The nanobody studied here covers a mixed surface on an SgcJ/EcaC family oxidoreductase from Kineosporia. A helix and nearby loops supply a largely hydrophobic patch, flanked by more polar strand and loop residues. All structures and binding effects described below are computed predictions, and none is an experimental result.

Target sequence: MEQTVETLSAVASRMGRAWNDGDAAGFFADFAEDGKLVEFEGTIGQGRQALVQAQTPLFETVLKGSRLVDSSVEFAEIVQPGVGIVHHRAVLLMAGETDPLPTRYLSQLYVLHWRDERWQIVALHNSRVLSFRSIAQLDALAG

Starting nanobody: EVQLVESGGGVVQPGGSLRLSCVASRIDVSYLSMAWYRQTPGNQRDWLATILRDGYIRYADSVKGRFTVSRDNAKNTVYLQMNSLRPEDTALYYCRDGFEVYWGQGTLVTVSS

Here is the predicted structure of the unmutated complex.
């Protein structure tokens, strides 16, 4: 494997395929051992093994048969030797849904290190694309 | 199949209290956020409160200070303690999972003199 924008972008593609296979271990396979996931609600998971353990029951229940669709790497960049960033968007479609809810549009930023001849995710921030309606709801809660 | 079942609704006087329960089956409430909503006839469901996996809780301004959410992982249950109830709290109350896949059938709360 080479340290290129192509191999950097491929990390997001592998994660999407693993999600669609319901494969928690595969989904986190490119995480560093101590990698961090920040979920859209702000909770932080740390450690590849712990992330797999938390995800596995979700793939057996609420996320069973779900798919990431309309995946797009909006940019992938080697910002200096051994350090990459990827911005990825996708839409989460639950089993049996023909149209996603507005809250299912994902916006993700990956920070990666090149170690052991591969890209490893040291941090992934999983956000949702907010709408004007969602922003108004947040303002009301802050009031 | 995942199921969410609300209970504890009833008729109560203004200023009274009720505790609602949401019992989940085939999903472990400790692995995701859980939320409470309410609905009056002809209106959309209004968000009331969310409890995150790590125990952090957010409330809508309309219920902050009067309603309290808690979670009992051993019973796989989320609670909504409602105090200082007002007539405008009359509604059908629902719980929901944080991935917005499942709704319960709801439990009716009526606050009247």
């Amino acid at each position: 494997m080479e340290q290129t924008v192509e191999t950097l972008s491929a990390v997001a593609s592998r994660m999407g395929r693993a999600w669609n296979d319901g494969d928690a271990a595969g989904f986190f396979a490119d995480f560093a051992e101590d990698g961090k996931l920040v979920e859209f609600e702000g909770t932080i998971g740390q450690g590849r093994q712990a992330l797999v353990q938390a995800q596995t029951p979700l793939f057996e229940t609420v996320l069973k048969g779900s798919r990431l669709v309309d995946s797009s790497v909006e940019f992938a960049e080697i910002v200096q030797p051994g350090v990459g960033i990827v911005h990825h968007r996708a839409v989460l479609l639950m089993a049996g849904e023909t149209d996603p809810l507005p809250t299912r549009y994902l916006s993700q930023l990956y920070v990666l290190h090149w170690r052991d001849e591969r890209w490893q995710i040291v941090a992934l921030h999983n956000s949702r694309v907010l709408s004007f309606r969602s922003i108004a709801q947040l303002d009301a809660l802050a009031g | 199949e995942v199921q969410l079942v609300e209970s504890g609704g009833g008729v109560v006087q203004p200023g009274g209290s009720l505790r609602l329960s949401c019992v989940a089956s085939r999903i472990d409430v400790s692995y995701l956020s859980m939320a409470w909503y309410r609905q009056t006839p002809g209106n959309q469901r209004d968000w009331l409160a969310t409890i995150l996996r790590d125990g952090y809780i957010r409330y809508a301004d309309s219920v902050k200070g009067r309603f309290t959410v808690s979670r009992d992982n051993a019973k796989n249950t989320v609670y909504l303690q409602m105090n200082s109830l007002r007539p405008e709290d009359t509604a059908l109350y629902y719980c929901r999972d944080g991935f917005e896949v499942y709704w319960g059938q709801g439990t009716l709360v009526t606050v009247s003199s």

Residues are numbered sequentially along each chain, without an antibody numbering scheme. Initially, binder I27 and Y31 in CDR1 rest against the target's A54, P57, L58 and V62. Binder S33, L52 and D54 meet target E41 and T43, while CDR3 spans the hydrophobic patch and reaches target T103 and R104. Each step applies one swap to the current lead, the best design so far.

Step 1, Y102S in CDR3, is predicted to impair binding. The tyrosine lies against target V62, whereas serine keeps no steady contact. The pose shifts and, although new contacts form elsewhere, binder V101 loses target V62 and M94. The ring may therefore help seat this end of CDR3.

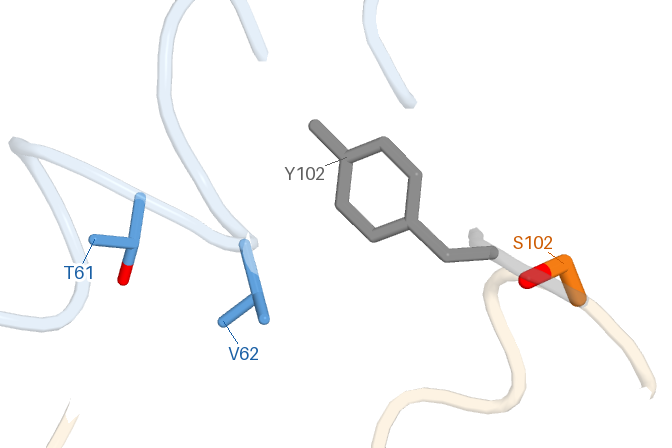
Y102S beside target T61 and V62, with the old side chain in gray, the new one in orange and target residues in blue. In every panel, a dashed line is a polar contact in that particular model; the text follows the consensus of the predictions, so the two can differ.

Step 2 makes R58L in CDR2 and gives a far poorer predicted binder. The arginine has no persistent target contact, yet the leucine variant cannot be placed reliably on the target. The contacts do not explain this loss.

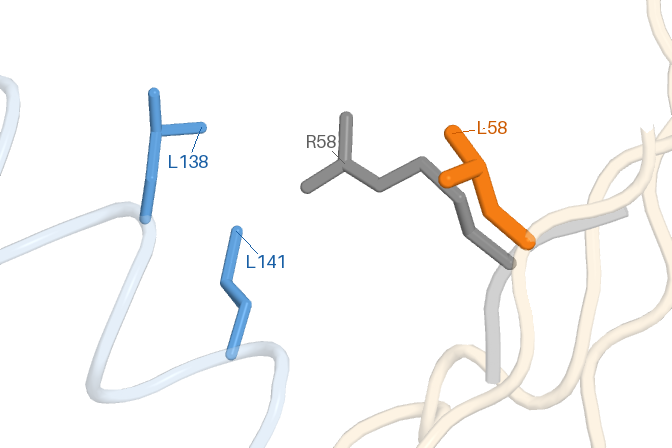
The R58L swap with target L138 and L141.

With F99I in CDR3, step 3, the modelled interface deteriorates sharply. Phenylalanine nestles among target L58, V62, L63 and M94 and makes a backbone hydrogen bond to R104. Isoleucine yields no dependable pose, suggesting that a shorter, branched side chain cannot replace the flat ring despite being hydrophobic.

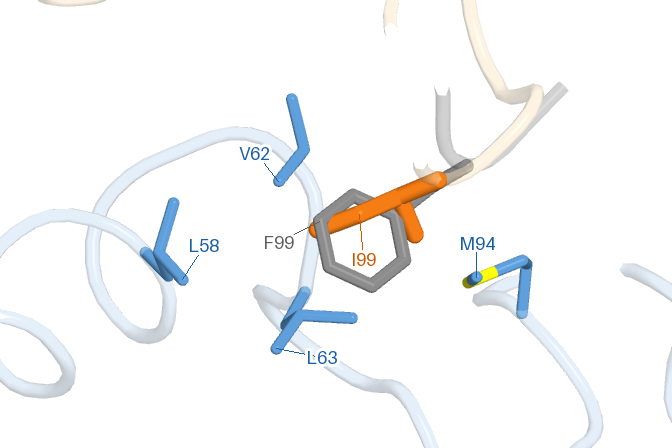
F99I among target L58, V62, L63 and M94.

Step 4 is E100G, also in CDR3, and the predicted effect is strongly negative. The glutamate lies against target L101 and T103, hydrogen-bonds to T103 and has a backbone hydrogen bond to R104. No convincing complex emerges with glycine, probably because it both removes the side chain and loosens the backbone.

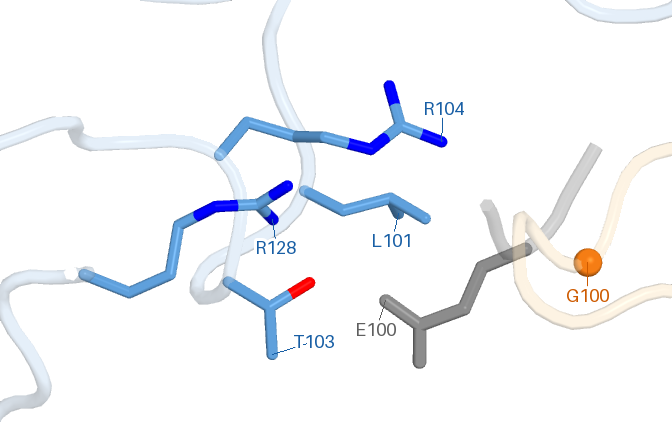
E100G with target L101, T103, R104 and R128.

In step 5, R53S in CDR2 is predicted to impair binding severely. The arginine only grazes target E39, T43 and A54, but with serine the binder's placement becomes uncertain. Loss of positive charge near an acidic part of the target is a possible cause.

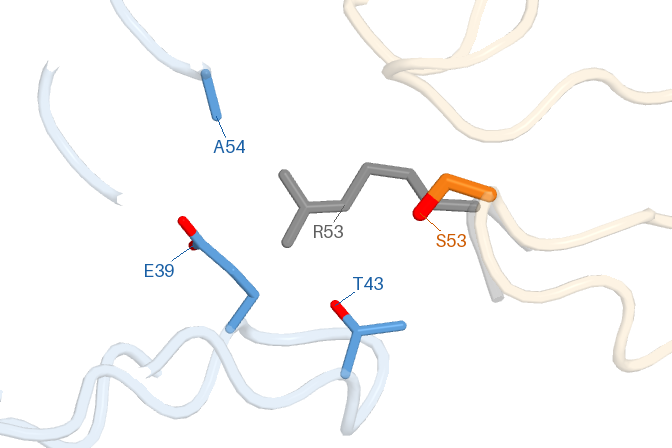
R53S laid onto the earlier design's pose, with target E39, T43 and A54.

Step 6, R26N in CDR1, produces a better predicted binder. Arginine and asparagine alike only brush target T61, so direct contacts do not account for the gain. The swap is carried forward in the current lead.

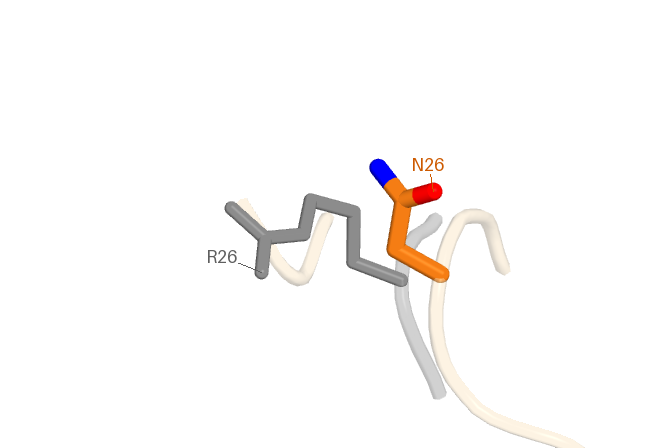
The R26N swap, with no target residue close enough to be drawn.

For S33G in CDR1, step 7, the predicted effect is negative. Serine hydrogen-bonds to target E41, and glycine makes no lasting contact in its place. A new contact between binder D61 and target G143 apparently does not compensate for the missing side chain.

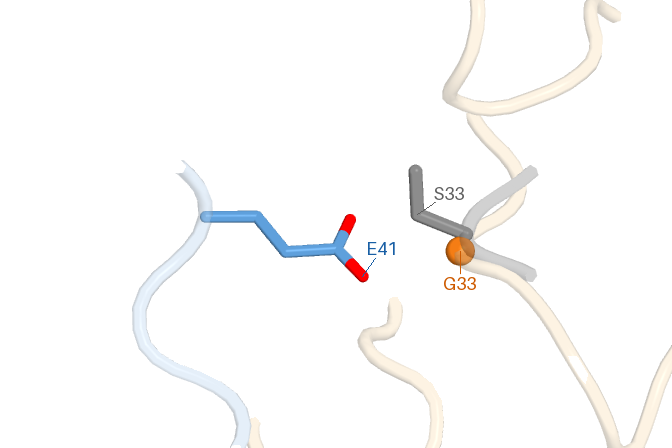
S33G next to target E41.

Step 8 introduces L32K in CDR1, and the modelled interface deteriorates greatly. Leucine makes only glancing contact with target L58, and the lysine variant has no reliable pose. A charge may be poorly tolerated beside the hydrophobic patch, or the leucine may support the binder's own loop.

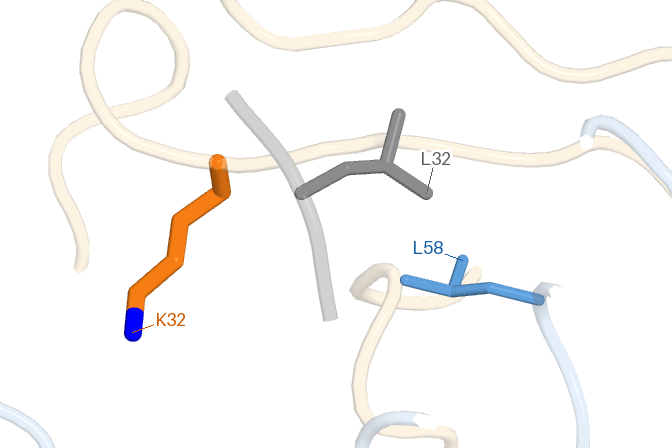
L32K near target L58.

D97N in CDR3, step 9, makes a much poorer predicted binder. The aspartate scarcely reaches target V62, yet its similarly sized, neutral counterpart leaves the binding mode unresolved. Target contacts offer little explanation, although the carboxylate could help organize CDR3.

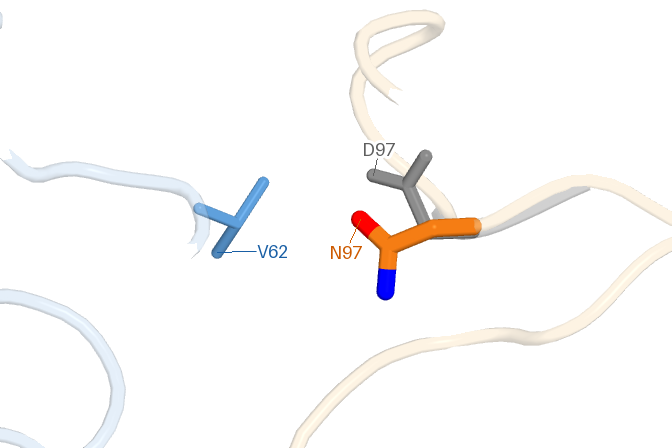
D97N laid onto the earlier design's pose, with target V62.

Step 10, F99D, is predicted to impair binding heavily. The ring's packing against target L58, V62, L63 and M94 gives way to a complex with no trustworthy pose. Aspartate is small and costly to bury among nonpolar residues, and together with the isoleucine result this points to a need for an aromatic ring.

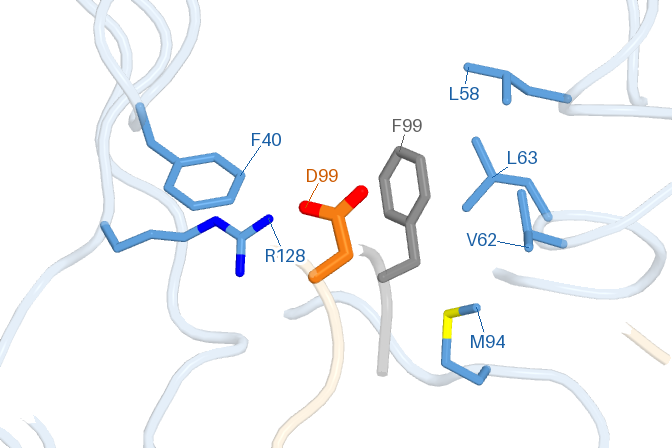
F99D with target F40, L58, V62, L63, M94 and R128.

The predicted effect of R53Q in step 11 is strongly negative. In the current lead, the arginine hydrogen-bonds to target T43, while the glutamine variant cannot be positioned with confidence. Glutamine can also donate hydrogen bonds, so arginine's charge or reach seems to matter.

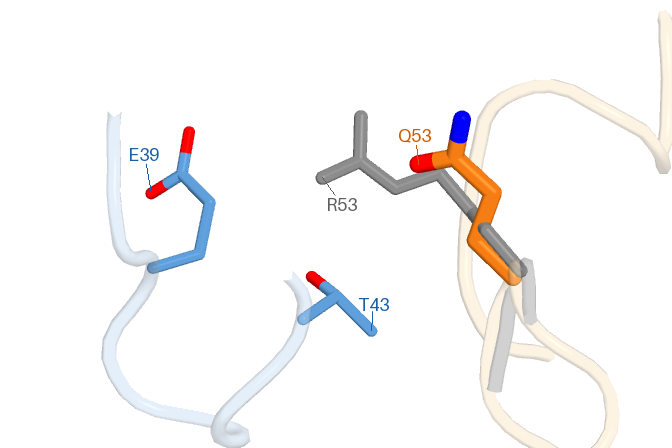
R53Q beside target E39 and T43.

Step 12, S33P, leaves predicted binding about the same. Proline gives up the hydrogen bond to target E41 but presses against F40 and E41, while binder R53 gains contact with target E39 and a salt bridge to E41. These gains plausibly offset the lost bond in a way that glycine cannot. The current lead keeps serine.

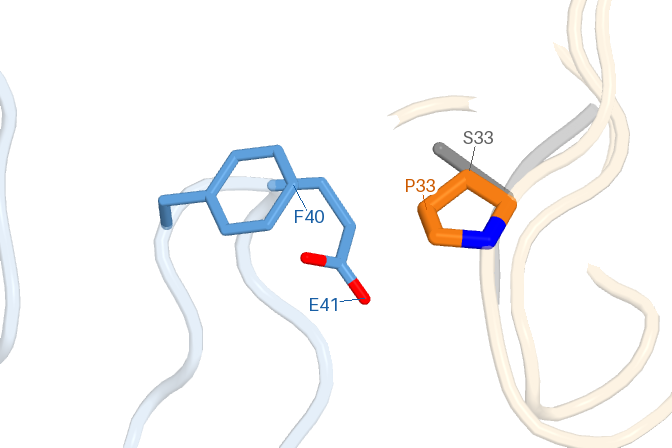
S33P with target F40 and E41.

With Y56R in CDR2, step 13, the modelled interface improves. Tyrosine has no steady partner, whereas arginine hydrogen-bonds to the backbone of target G42. Its long, flexible side chain suits an exposed carbonyl, which appears to outweigh a lost contact between binder W47 and target L141. Y56R joins R26N in the current lead.

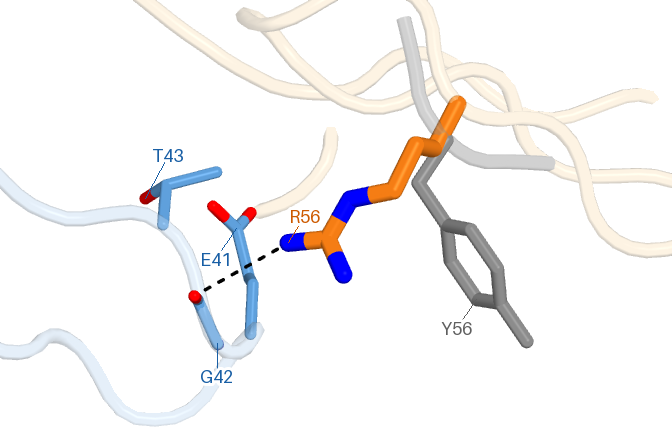
Y56R alongside target E41, G42 and T43.

Step 14, I27G in CDR1, yields a far poorer predicted binder. Glycine loses the isoleucine's contact with target V62, and binder Y31 and F99 lose target L58 and M94, respectively. Binder L32 gains contact with target V62, as does binder S33 with target E41, but the isoleucine's bulk seems necessary to keep the hydrophobic patch well covered.

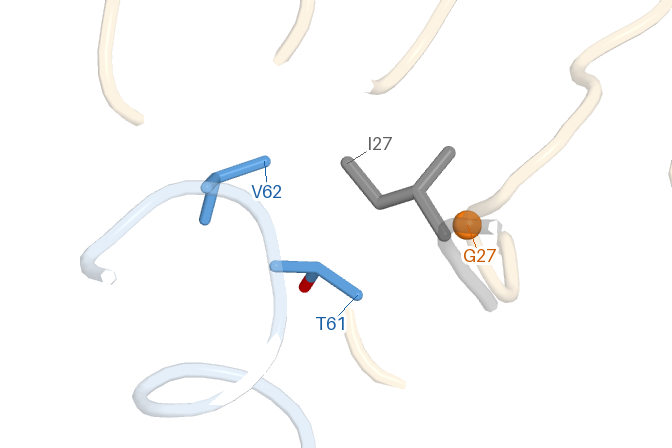
I27G near target T61 and V62.

In step 15, D97V is predicted to impair binding greatly. The aspartate's contact with target V62 is marginal, and valine gives no credible pose. Since neither a neutral amide nor a hydrophobic side chain replaces it, a structural role for the carboxylate becomes more plausible.

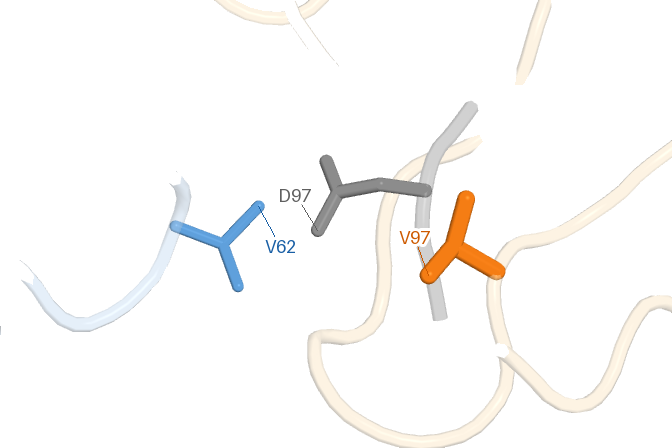
D97V beside target V62.

Step 16 makes R53Y, and the modelled interface deteriorates markedly. In the current lead, the arginine forms a salt bridge with target E41 and leans on T43. Tyrosine keeps the T43 contact and adds a hydrogen bond there, but loses the salt bridge. Serine, glutamine and tyrosine all lack positive charge, a likely common cause of their results.

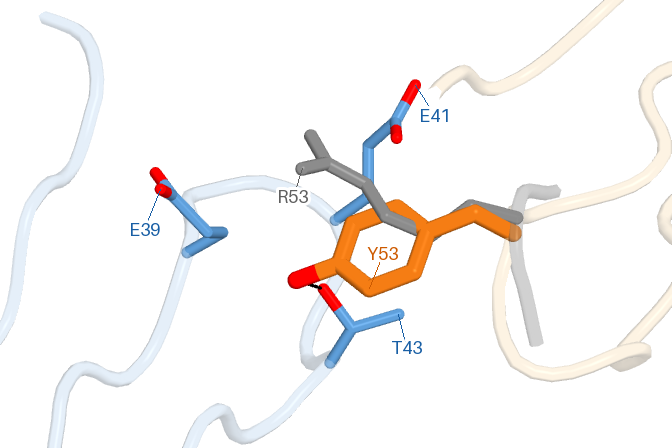
R53Y with target E39, E41 and T43.

Step 17, F99Y, is predicted to improve binding. Tyrosine retains the contacts with target L58, V62, L63 and M94 and the backbone hydrogen bond to R104, and it also reaches F40. The slightly longer aromatic side chain probably fills the site more completely, with no hydrogen bond evident for its hydroxyl. The current lead takes up the swap.

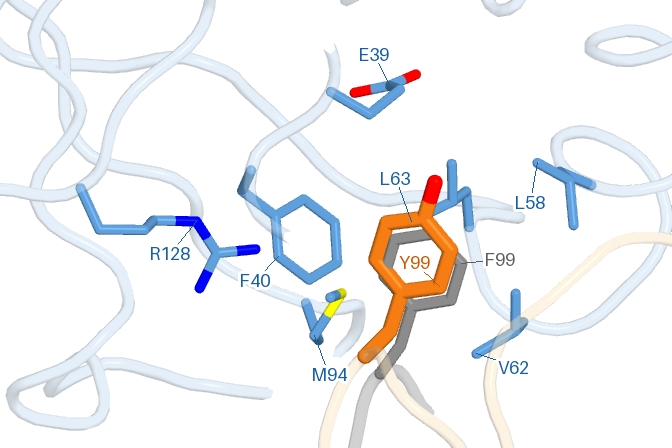
F99Y among target E39, F40, L58, V62, L63, M94 and R128.

For D28P in CDR1, step 18, the predicted effect is negative. Neither residue holds a target contact, but binder Y31 loses target A54 and binder R53 loses its packing against target T43. Proline's restricted backbone may reshape CDR1 and disturb the fit indirectly.

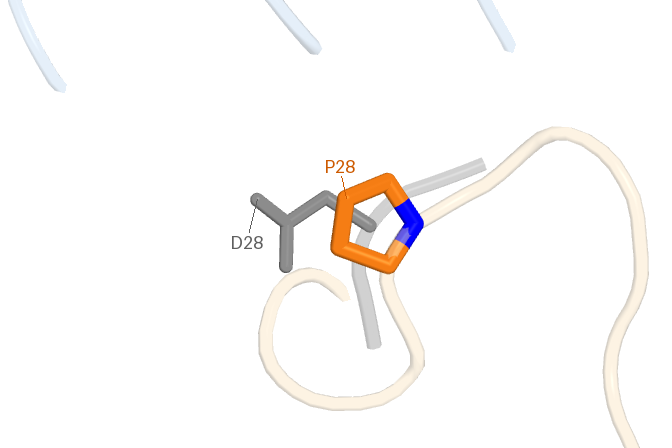
The D28P swap, with no target residue near enough to be shown.

The best design overall carries R26N, Y56R and F99Y. It is a far better predicted binder than the starting nanobody, although confidence in its modelled interface is only moderate.

Final nanobody: EVQLVESGGGVVQPGGSLRLSCVASNIDVSYLSMAWYRQTPGNQRDWLATILRDGRIRYADSVKGRFTVSRDNAKNTVYLQMNSLRPEDTALYYCRDGYEVYWGQGTLVTVSS

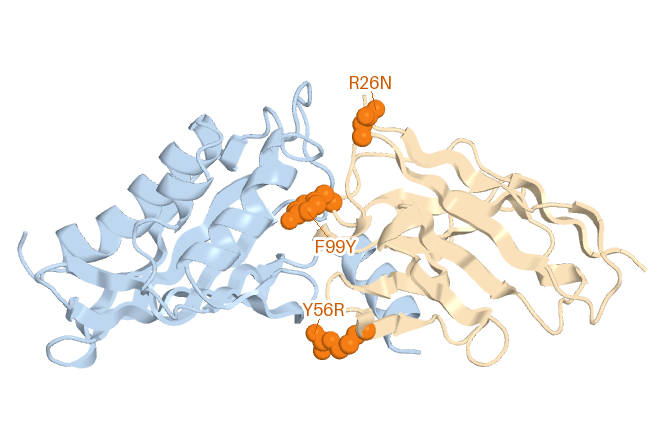
The whole final complex, with the target in pale blue, the binder in pale orange and the side chains that differ from the start as orange spheres.

Against this target, the predictions favor an aromatic residue at binder position 99, with tyrosine the best of those tried, set among target F40, L58, V62, L63 and M94. Around it, they favor substantial hydrophobic or aromatic side chains against target V62, as binder I27 and Y102 provide, and glutamate at binder position 100 to engage target L101, T103 and R104. At the polar edge, the preferred binder has arginine at 53 to pair with target E41, arginine at 56 to reach the backbone of target G42, and serine or proline at 33 to contact target E41.

The predictions also favor binder N26, L32, R58 and D97, though direct contacts do not reveal why. They argue against glycine at binder positions 27, 33 and 100, serine at 102, a nonaromatic residue at 99, loss of charge at 53, 58 or 97, lysine at 32 and proline at 28.